Minibinder design against a Sphingorhabdus AHH domain-containing protein

The starting design is a 92-residue minibinder that lies against an AHH domain-containing protein from Sphingorhabdus, using two helices, the loop between them and part of a sheet. All structures and binding effects described here are computed, and none has been measured.

Target sequence: MPSFREVKRRVRVPGFHCHHIIPVEIIEKPAFKTLFGNVRAMGFDFDDFHRNGLYLPCTEQNAAAFGLPLHRGPHPVYNQVVSECIAALEKLTLHAQLLELHNLQGMLKTALRNNEVPLRKGRRNPANSDLDFESVEIAAYRLWNLFPSH

Starting binder sequence: QSSKEALIELAQLLIEPLMVKPNKNPAQKQVKDALEEVIEQLKKEKEDISAVIVEVIVEEEDPKKNKKYTYLLSGEGDQATIEPIKVEKLNQ

Computed backbone of the complex, before any changes:
């Protein structure tokens, strides 16, 4: 599958940002060094655009036209949600960590499509995302229930 | 390789965030349907195609605020791009 660099070279999408589903900030967290090192050794690739990439609008015009969440500027709440989900994986076996990390990417992609996660610093009113936020909460709830130790 | 193939790849990348089922957003559905039709037409065409127009109508609760967005998708070699061309108010 193409890397982020390869996709960006072939496709120019002004007015859109190439979003990392699992953000680079989280990938580089020292707290996750062991977990990410282990899944990488099993073939997990954070640079795989198909699994970890998504183009989202970065202008109001494109967000309105495509019906997608605006991706502009830092998204610290999104990063916090991702970090908490990944921290919950640390108690799993290595194969379960790999499987659930792929599942997390799929669930985050779905939540982004449904405008259920805050992508902007000012953060949207949850009521606008409430129609579809159930998918993120259900996914987080399911992940948490797969890890019975607290 | 061809402009047509680059346009198909671009359309597939733009569809990726729109592949939710069920899709509750009318604009997402219109764009997704339009891009899928573009992909199918490009696959059926024998001639190379270097540009396609995509139009999306966004309806508001107040119909006087309805707008049409027009995009140009263009390809050259193994590269493709999307550009907004026009935004029109649909009601007088």
């Amino acid at each position: 599958m193409p890397s982020f660099r390869e996709v960006k070279r072939r496709v120019r999408v002004p007015g859109f940002h190439c979003h990392h589903i699992i953000p680079v900030e989280i990938i580089e967290k020292p707290a996750f060094k062991t977990l990410f090192g282990n899944v990488r050794a099993m073939g997990f690739d954070f640079d795989d655009f198909h699994r970890n990439g998504l183009y989202l609008p970065c202008t109001e015009q494109n967000a309105a036209a495509f019906g997608l969440p605006l991706h502009r500027g830092p998204h610290p709440v999104y990063n916090q949600v991702v970090s908490e989900c990944i921290a919950a994986l640390e108690k799993l076996t290595l194969h379960a960590q790999l499987l659930e990390l792929h599942n997390l990417q799929g669930m985050l992609k779905t939540a982004l499509r449904n405008n259920e996660v805050p992508l902007r610093k000012g953060r949207r009113n949850p009521a606008n995302s409430d129609l579809d936020f159930e998918s993120v909460e259900i996914a987080a709830y399911r992940l948490w229930n797969l890890f019975p130790s607290h | 390789q061809s402009s047509k193939e680059a346009l198909i790849e671009l359309a597939q990348l733009l569809i990726e965030p729109l592949m939710v089922k069920p899709n509750k957003n009318p604009a997402q559905k219109q764009v997704k349907d339009a891009l899928e039709e573009v992909i199918e037409q490009l696959k059926k065409e024998k001639e190379d195609i270097s540009a396609v127009i995509v139009e999306v109508i966004v309806e508001e609760e107040d119909p006087k605020k309805n707008k049409k967005y027009t995009y140009l998708l263009s390809g050259e070699g193994d590269q493709a791009t999307i550009e907004p061309i026009k935004v029109e108010k649909l009601n007088q």

The binder's first helix lays L10, L13, L14, P17 and L18 on a hydrophobic surface that includes the target's V11, F49, L54, F66 and L68. Its second helix and second strand meet the target around N62 to G67, while its third strand runs alongside the target's R9 to V13. Each mutant carries one replacement in the binder and is compared with the parent, meaning the best design so far.

Replacing L with W at position 13 yields a binder predicted to grip the target about as firmly as the parent. In the first helix, the leucine rests on the target's V7, V11 and F49. The tryptophan keeps V7 and F49, gives up V11 and reaches P2, H50 and Y55. There seems to be room for a large ring but no reward for it, so L13 stays.

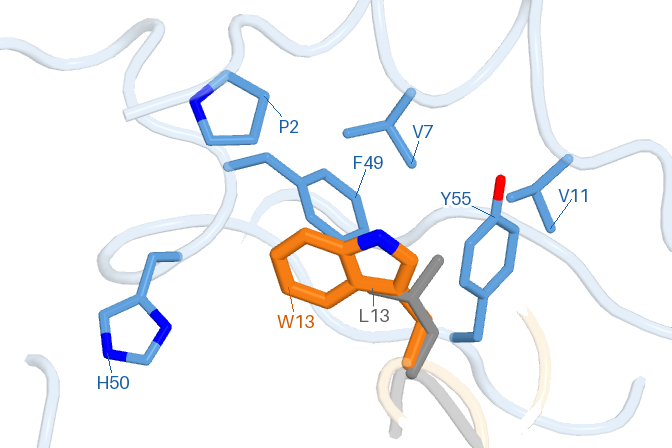
L to W at position 13, with the old side chain in gray, the new one in orange and the target's P2, V7, V11, F49, H50 and Y55 in blue. Dashes in these pictures mark polar contacts in a single prediction; the discussion ignores those that don't recur across predictions.

With P to E at position 17, affinity is estimated to be far lower than the parent's. The proline, also in the first helix, sits against the target's L54 and L68, whereas the mutant cannot be placed reliably. A plausible cause is the cost of pushing a charged group against two leucines. The replacement is dropped.

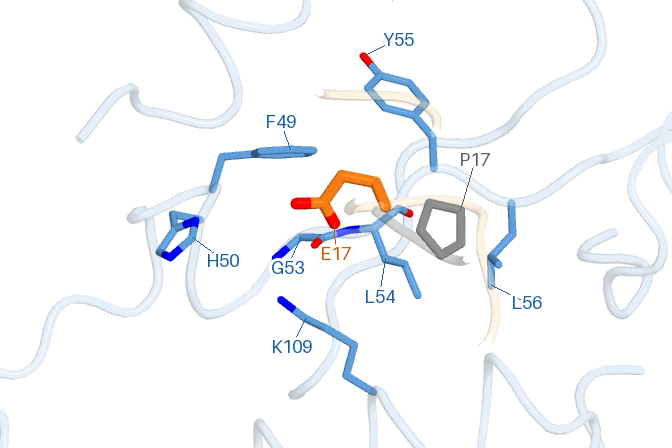
P to E at position 17, overlaid on the parent's pose, near the target's F49, L54, Y55 and K109.

When Q to K at position 79 is applied, binding should persist essentially unchanged. This third-strand glutamine lies against the target's R10 and hydrogen-bonds to the backbone of R9. Lysine keeps the packing but loses the bond, which suggests that the bond contributes little. The parent keeps Q79.

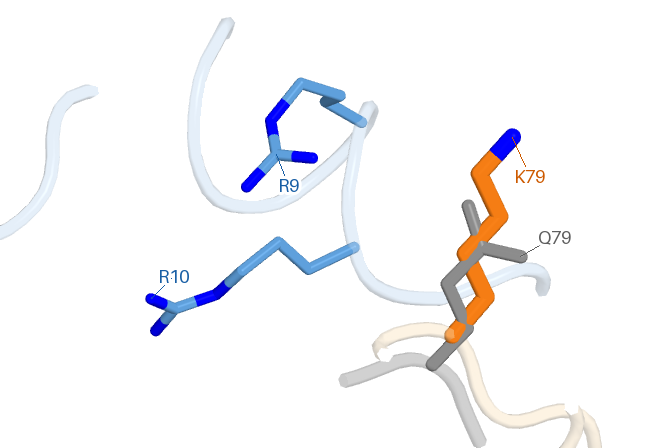
Q to K at position 79, beside the target's R9 and R10.

A to L at position 80 probably impairs binding severely. The alanine's backbone hydrogen-bonds to the backbones of the target's R10 and R12, pairing the third strand with the target. With leucine, no dependable binding arrangement emerges. The larger side chain may keep the two backbones from closing up, and it is not adopted.

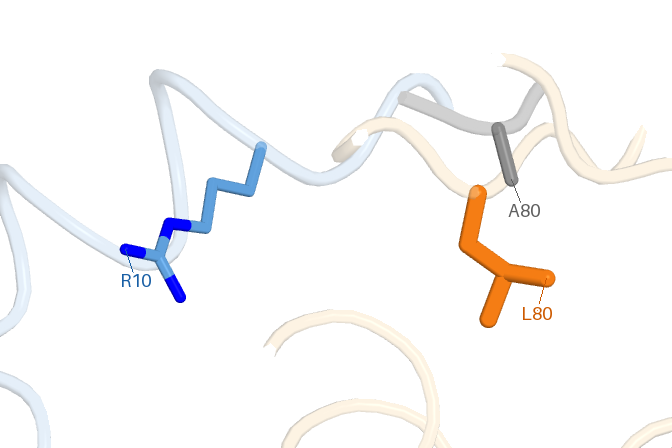
A to L at position 80, next to the target's R10.

It would seem from the modelling that P to F at position 17 leaves affinity far lower. Proline's fit against the target's L54 and L68 again gives way to an uncertain pose. Since a hydrophobic ring fares as poorly as glutamate, charge cannot be the whole explanation. The site likely needs proline's compact shape or its effect on the helix backbone, and P17 remains.

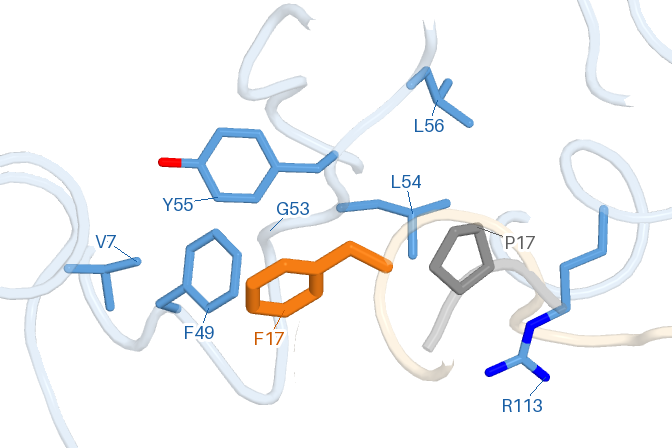
P to F at position 17, superimposed on the parent's pose, among the target's F49, L54, Y55 and R113.

Following L to K at position 14, the complex is predicted to be much less stable. From the first helix, the leucine touches the target's F16 and F66, while the lysine mutant finds no convincing position on the target. Burying a charge in these nonpolar surroundings is the likely problem. L14 is retained.

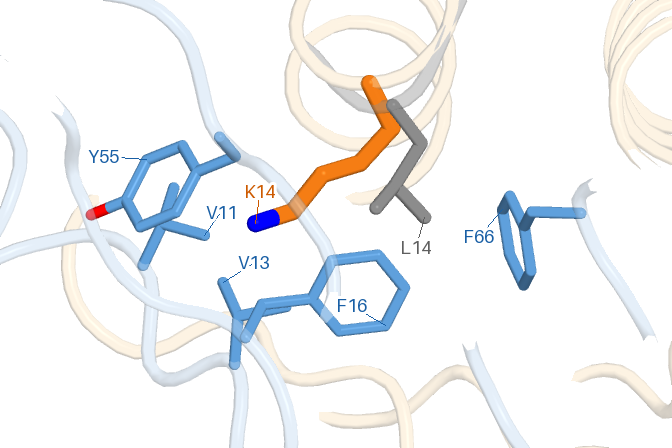
L to K at position 14, placed in the parent's pose, with the target's V11, V13, F16, Y55 and F66.

Replacing P with L at position 84 gives a binder expected to hold the target more firmly. The proline, in the third strand, only grazes the target's Q61. Leucine settles against that residue, taking over a contact from the binder's V87. It also restores a backbone NH and suits a strand better, so the gain may come from both packing and backbone shape. This mutant becomes the parent.

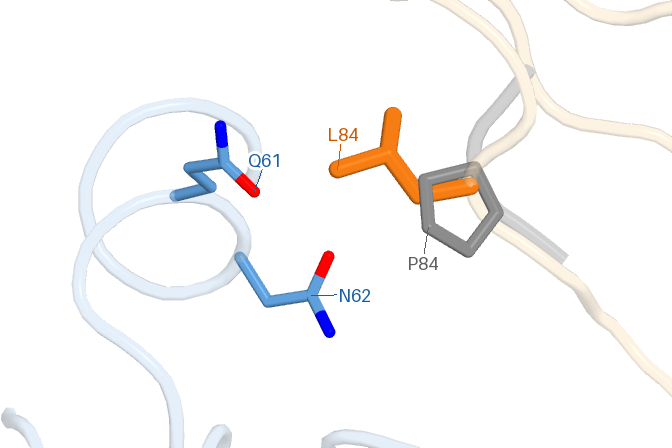
P to L at position 84, by the target's Q61 and N62.

For Y to F at position 71, the estimated affinity is lower than the parent's. This second-strand tyrosine hydrogen-bonds to the target's N62 and lies against N62, A65 and F66. Phenylalanine, which lacks only the hydroxyl, keeps A65 and F66 but loses N62 altogether. The hydroxyl therefore appears to matter, and Y71 stays.

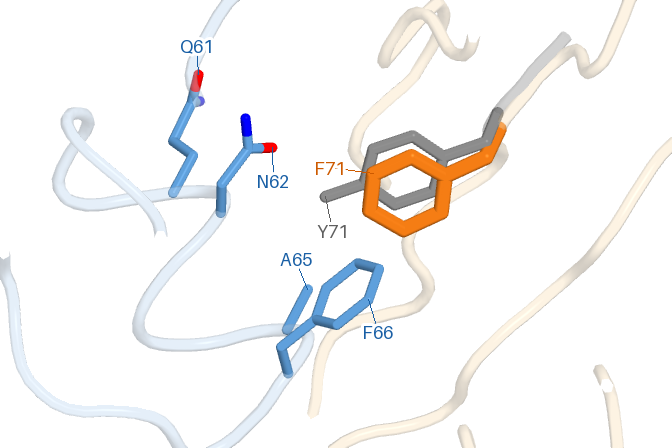
Y to F at position 71, with the target's Q61, N62, A65 and F66.

When A to Y at position 80 is introduced, the interaction should weaken. The tyrosine preserves the backbone bonds to the target's R10 and R12 and adds packing on V11. Farther off, the binder's P17 and K24 pick up contacts with the target's R113 and N114, but the binder's I82 loses a backbone bond to R12. Extra bulk here seems to disturb the strand pairing, although size alone cannot explain why leucine does worse than tyrosine. Alanine is kept.

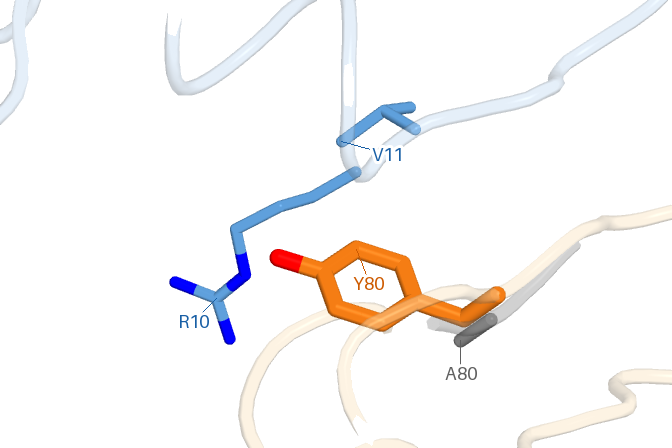
A to Y at position 80, alongside the target's R10 and V11.

Q to L at position 28 probably impairs binding. From the second helix, the glutamine hydrogen-bonds to the backbone at the target's G67 and R113 and touches G67 and L68. Leucine extends the packing to F66 but can make neither bond. A new backbone bond from the binder's M19 to the target's R113 apparently does not compensate, so Q28 remains.

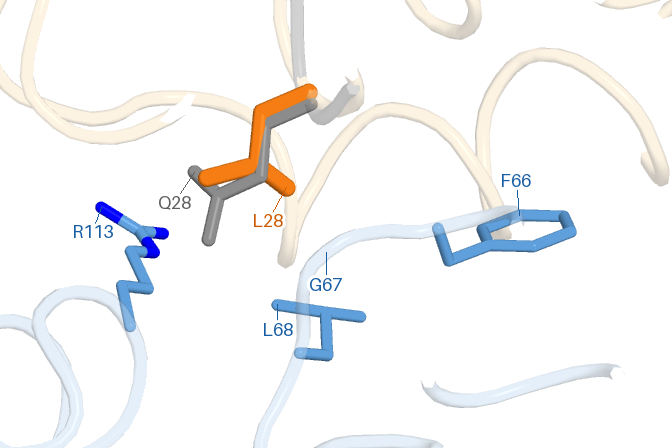
Q to L at position 28, facing the target's F66, G67, L68 and R113.

The calculations suggest that L to W at position 10 leaves affinity lower. The leucine rests on the target's V11, and tryptophan reaches V13 as well. Along the same helix, the binder's E16 gains a hydrogen bond to the target's H50, but L13 comes away from the target's V11 and Y55, and P17 from L68. The bulky ring may be shifting the helix out of its seat. It is not carried forward.

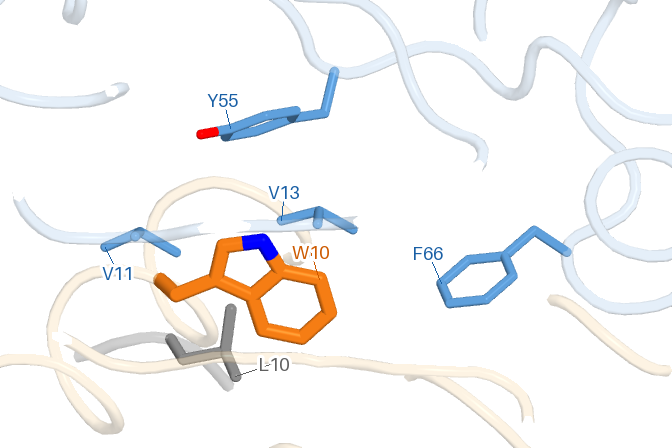
L to W at position 10, near the target's V11, V13, Y55 and F66.

Following K to E at position 21, the modelled complex is more stable. Neither side chain, in the loop after the first helix, touches the target consistently, and the binder's V20 actually loses its contact with the target's R113. The contacts do not explain the gain. One possibility is that a negative charge is better suited to a target surface bearing K109 and R113. The mutant becomes the parent, carrying L84 and E21.

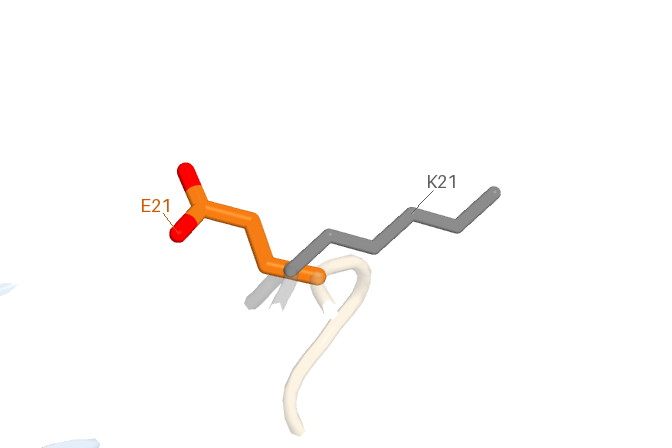
K to E at position 21, with no target residue near enough to be drawn.

Replacing E with P at position 16 produces a binder predicted to grip about as firmly as the parent. This first-helix glutamate touches the target's L54, forms a salt bridge with K109 and makes a backbone hydrogen bond to R113. Proline simply rests on L54 and R113, while the binder's L14 loses the target's F16 and F66, and P17 loses L54. These contacts seem dispensable or replaceable here, but with no gain E16 stays.

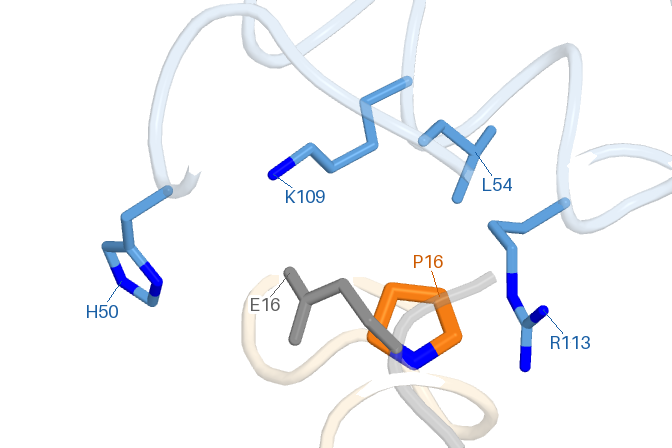
E to P at position 16, with the target's H50, L54, K109 and R113.

With I to F at position 82, affinity is estimated to be higher than the parent's. In the third strand, the isoleucine lies on the target's V13 and F16. Phenylalanine keeps V13, trades F16 for F66 and makes a backbone hydrogen bond with R12, so the ring plausibly fills the hydrophobic gap while securing the strand. Elsewhere, the binder's V20 regains the target's R113, and K24 touches N114 and forms a salt bridge with E116. The binder's L13 loses the target's V11, and L14 loses F16 and F66, suggesting that L14 need not touch those rings so long as it brings no charge. F82 joins L84 and E21 in the new parent.

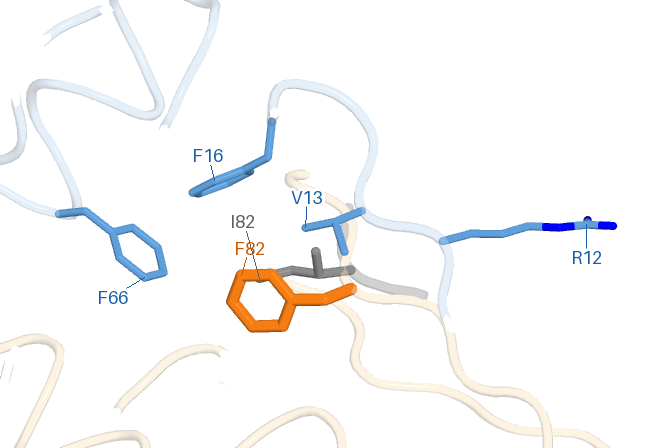
I to F at position 82, among the target's R12, V13, F16 and F66.

When Y to F at position 71 is applied to this parent, binding should again weaken. The ring still lies on the target's A65 and F66, but the hydrogen bond to N62 is gone. The binder's E16 gains a salt bridge with the target's R113, and N25 a bond to the backbone of G67, apparently without making up the loss. The same result in two backgrounds supports a role for the hydroxyl, and tyrosine is retained.

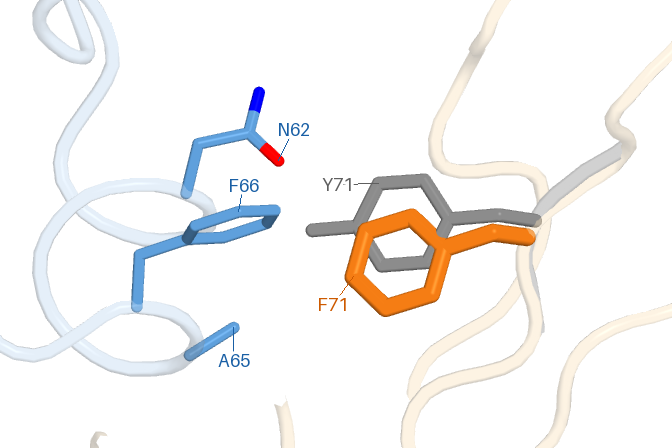
Y to F at position 71, against the target's N62, A65 and F66.

V to I at position 87 probably makes little difference to binding. The valine, in the third strand, is only just in reach of the target's Q61. Isoleucine packs against it, and the binder's N25 gains a bond to the target's G67 backbone, but the binder's L84 loses Q61. Positions 84 and 87 appear to trade the same contact, so V87 stays.

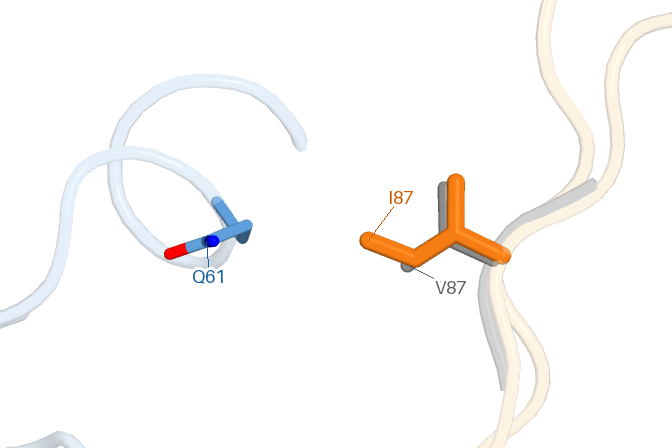
V to I at position 87, next to the target's Q61.

D to N at position 78 would seem, by prediction, to leave affinity about where it was. The aspartate, in the loop before the third strand, forms a salt bridge with the target's R9 but also sits near the like-charged E6. Asparagine merely brushes R10, while the binder's Q28 gains a hydrogen bond to the target's R113 and Q79 touches R12. Losing an attraction and a repulsion together may roughly cancel out. The parent is unchanged.

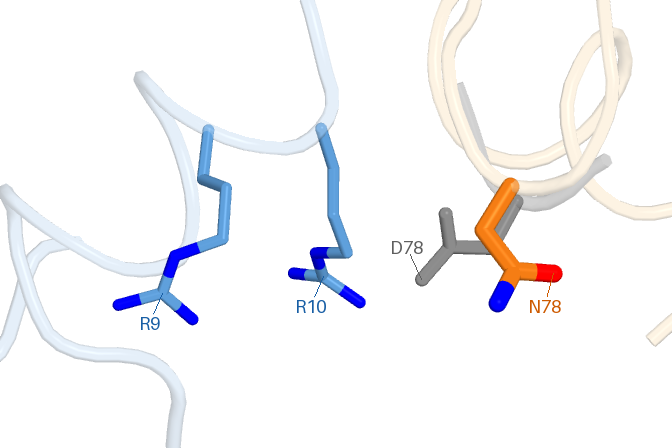
D to N at position 78, near the target's R9 and R10.

Following V to I at position 31, the complex is expected to be about equally stable. Either side chain reaches from the second helix to the target's F66. Contacts shift elsewhere: the binder's E16 gains the target's L54 and R113, M19 takes over R113 from V20, and K24 lets go of N114 and E116. The extra methyl group seems to bring no net benefit, and V31 is kept.

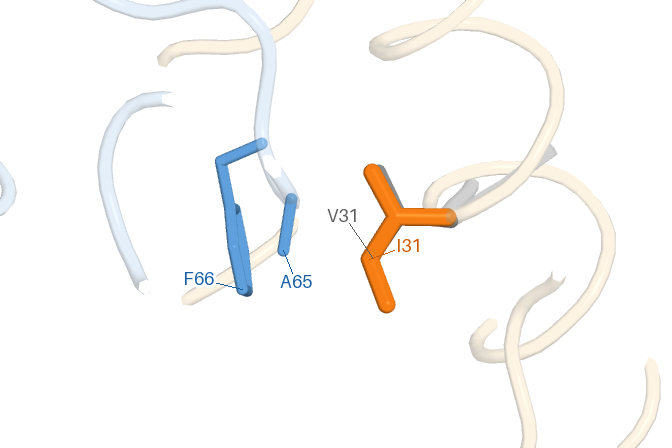
V to I at position 31, beside the target's A65 and F66.

The best design overall carries K to E at position 21, I to F at position 82 and P to L at position 84. It is predicted to bind far better than the starting design, and its interface is modelled with confidence.

Final binder sequence: QSSKEALIELAQLLIEPLMVEPNKNPAQKQVKDALEEVIEQLKKEKEDISAVIVEVIVEEEDPKKNKKYTYLLSGEGDQATFELIKVEKLNQ

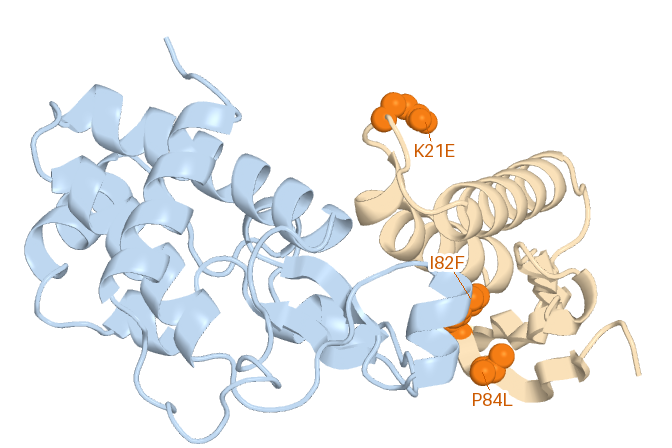
The whole final complex, with the target in pale blue, the binder in pale orange and the side chains that differ from the start as orange spheres.

Against this target, the predictions favor a binder whose third strand pairs closely with the target's R10 to R12. That strand does best with a small alanine at position 80, a phenylalanine at 82 against the target's V13 and F66, and a leucine at 84 against Q61. In the first helix, they favor leucine at 10 and 14 and proline at 17. Polar groups appear to count at the binder's Y71, which bonds to the target's N62, and Q28, which bonds to the target's backbone at G67 and R113. Glutamate is preferred to lysine at 21, despite making no steady contact.

Binder positions 13, 16, 31, 78, 79 and 87 tolerate the replacements tried, with no predicted gain. The changes to avoid are extra bulk at 10, 17 or 80, a charge at 14 or 17, and loss of the hydrogen-bonding groups at 28 and 71.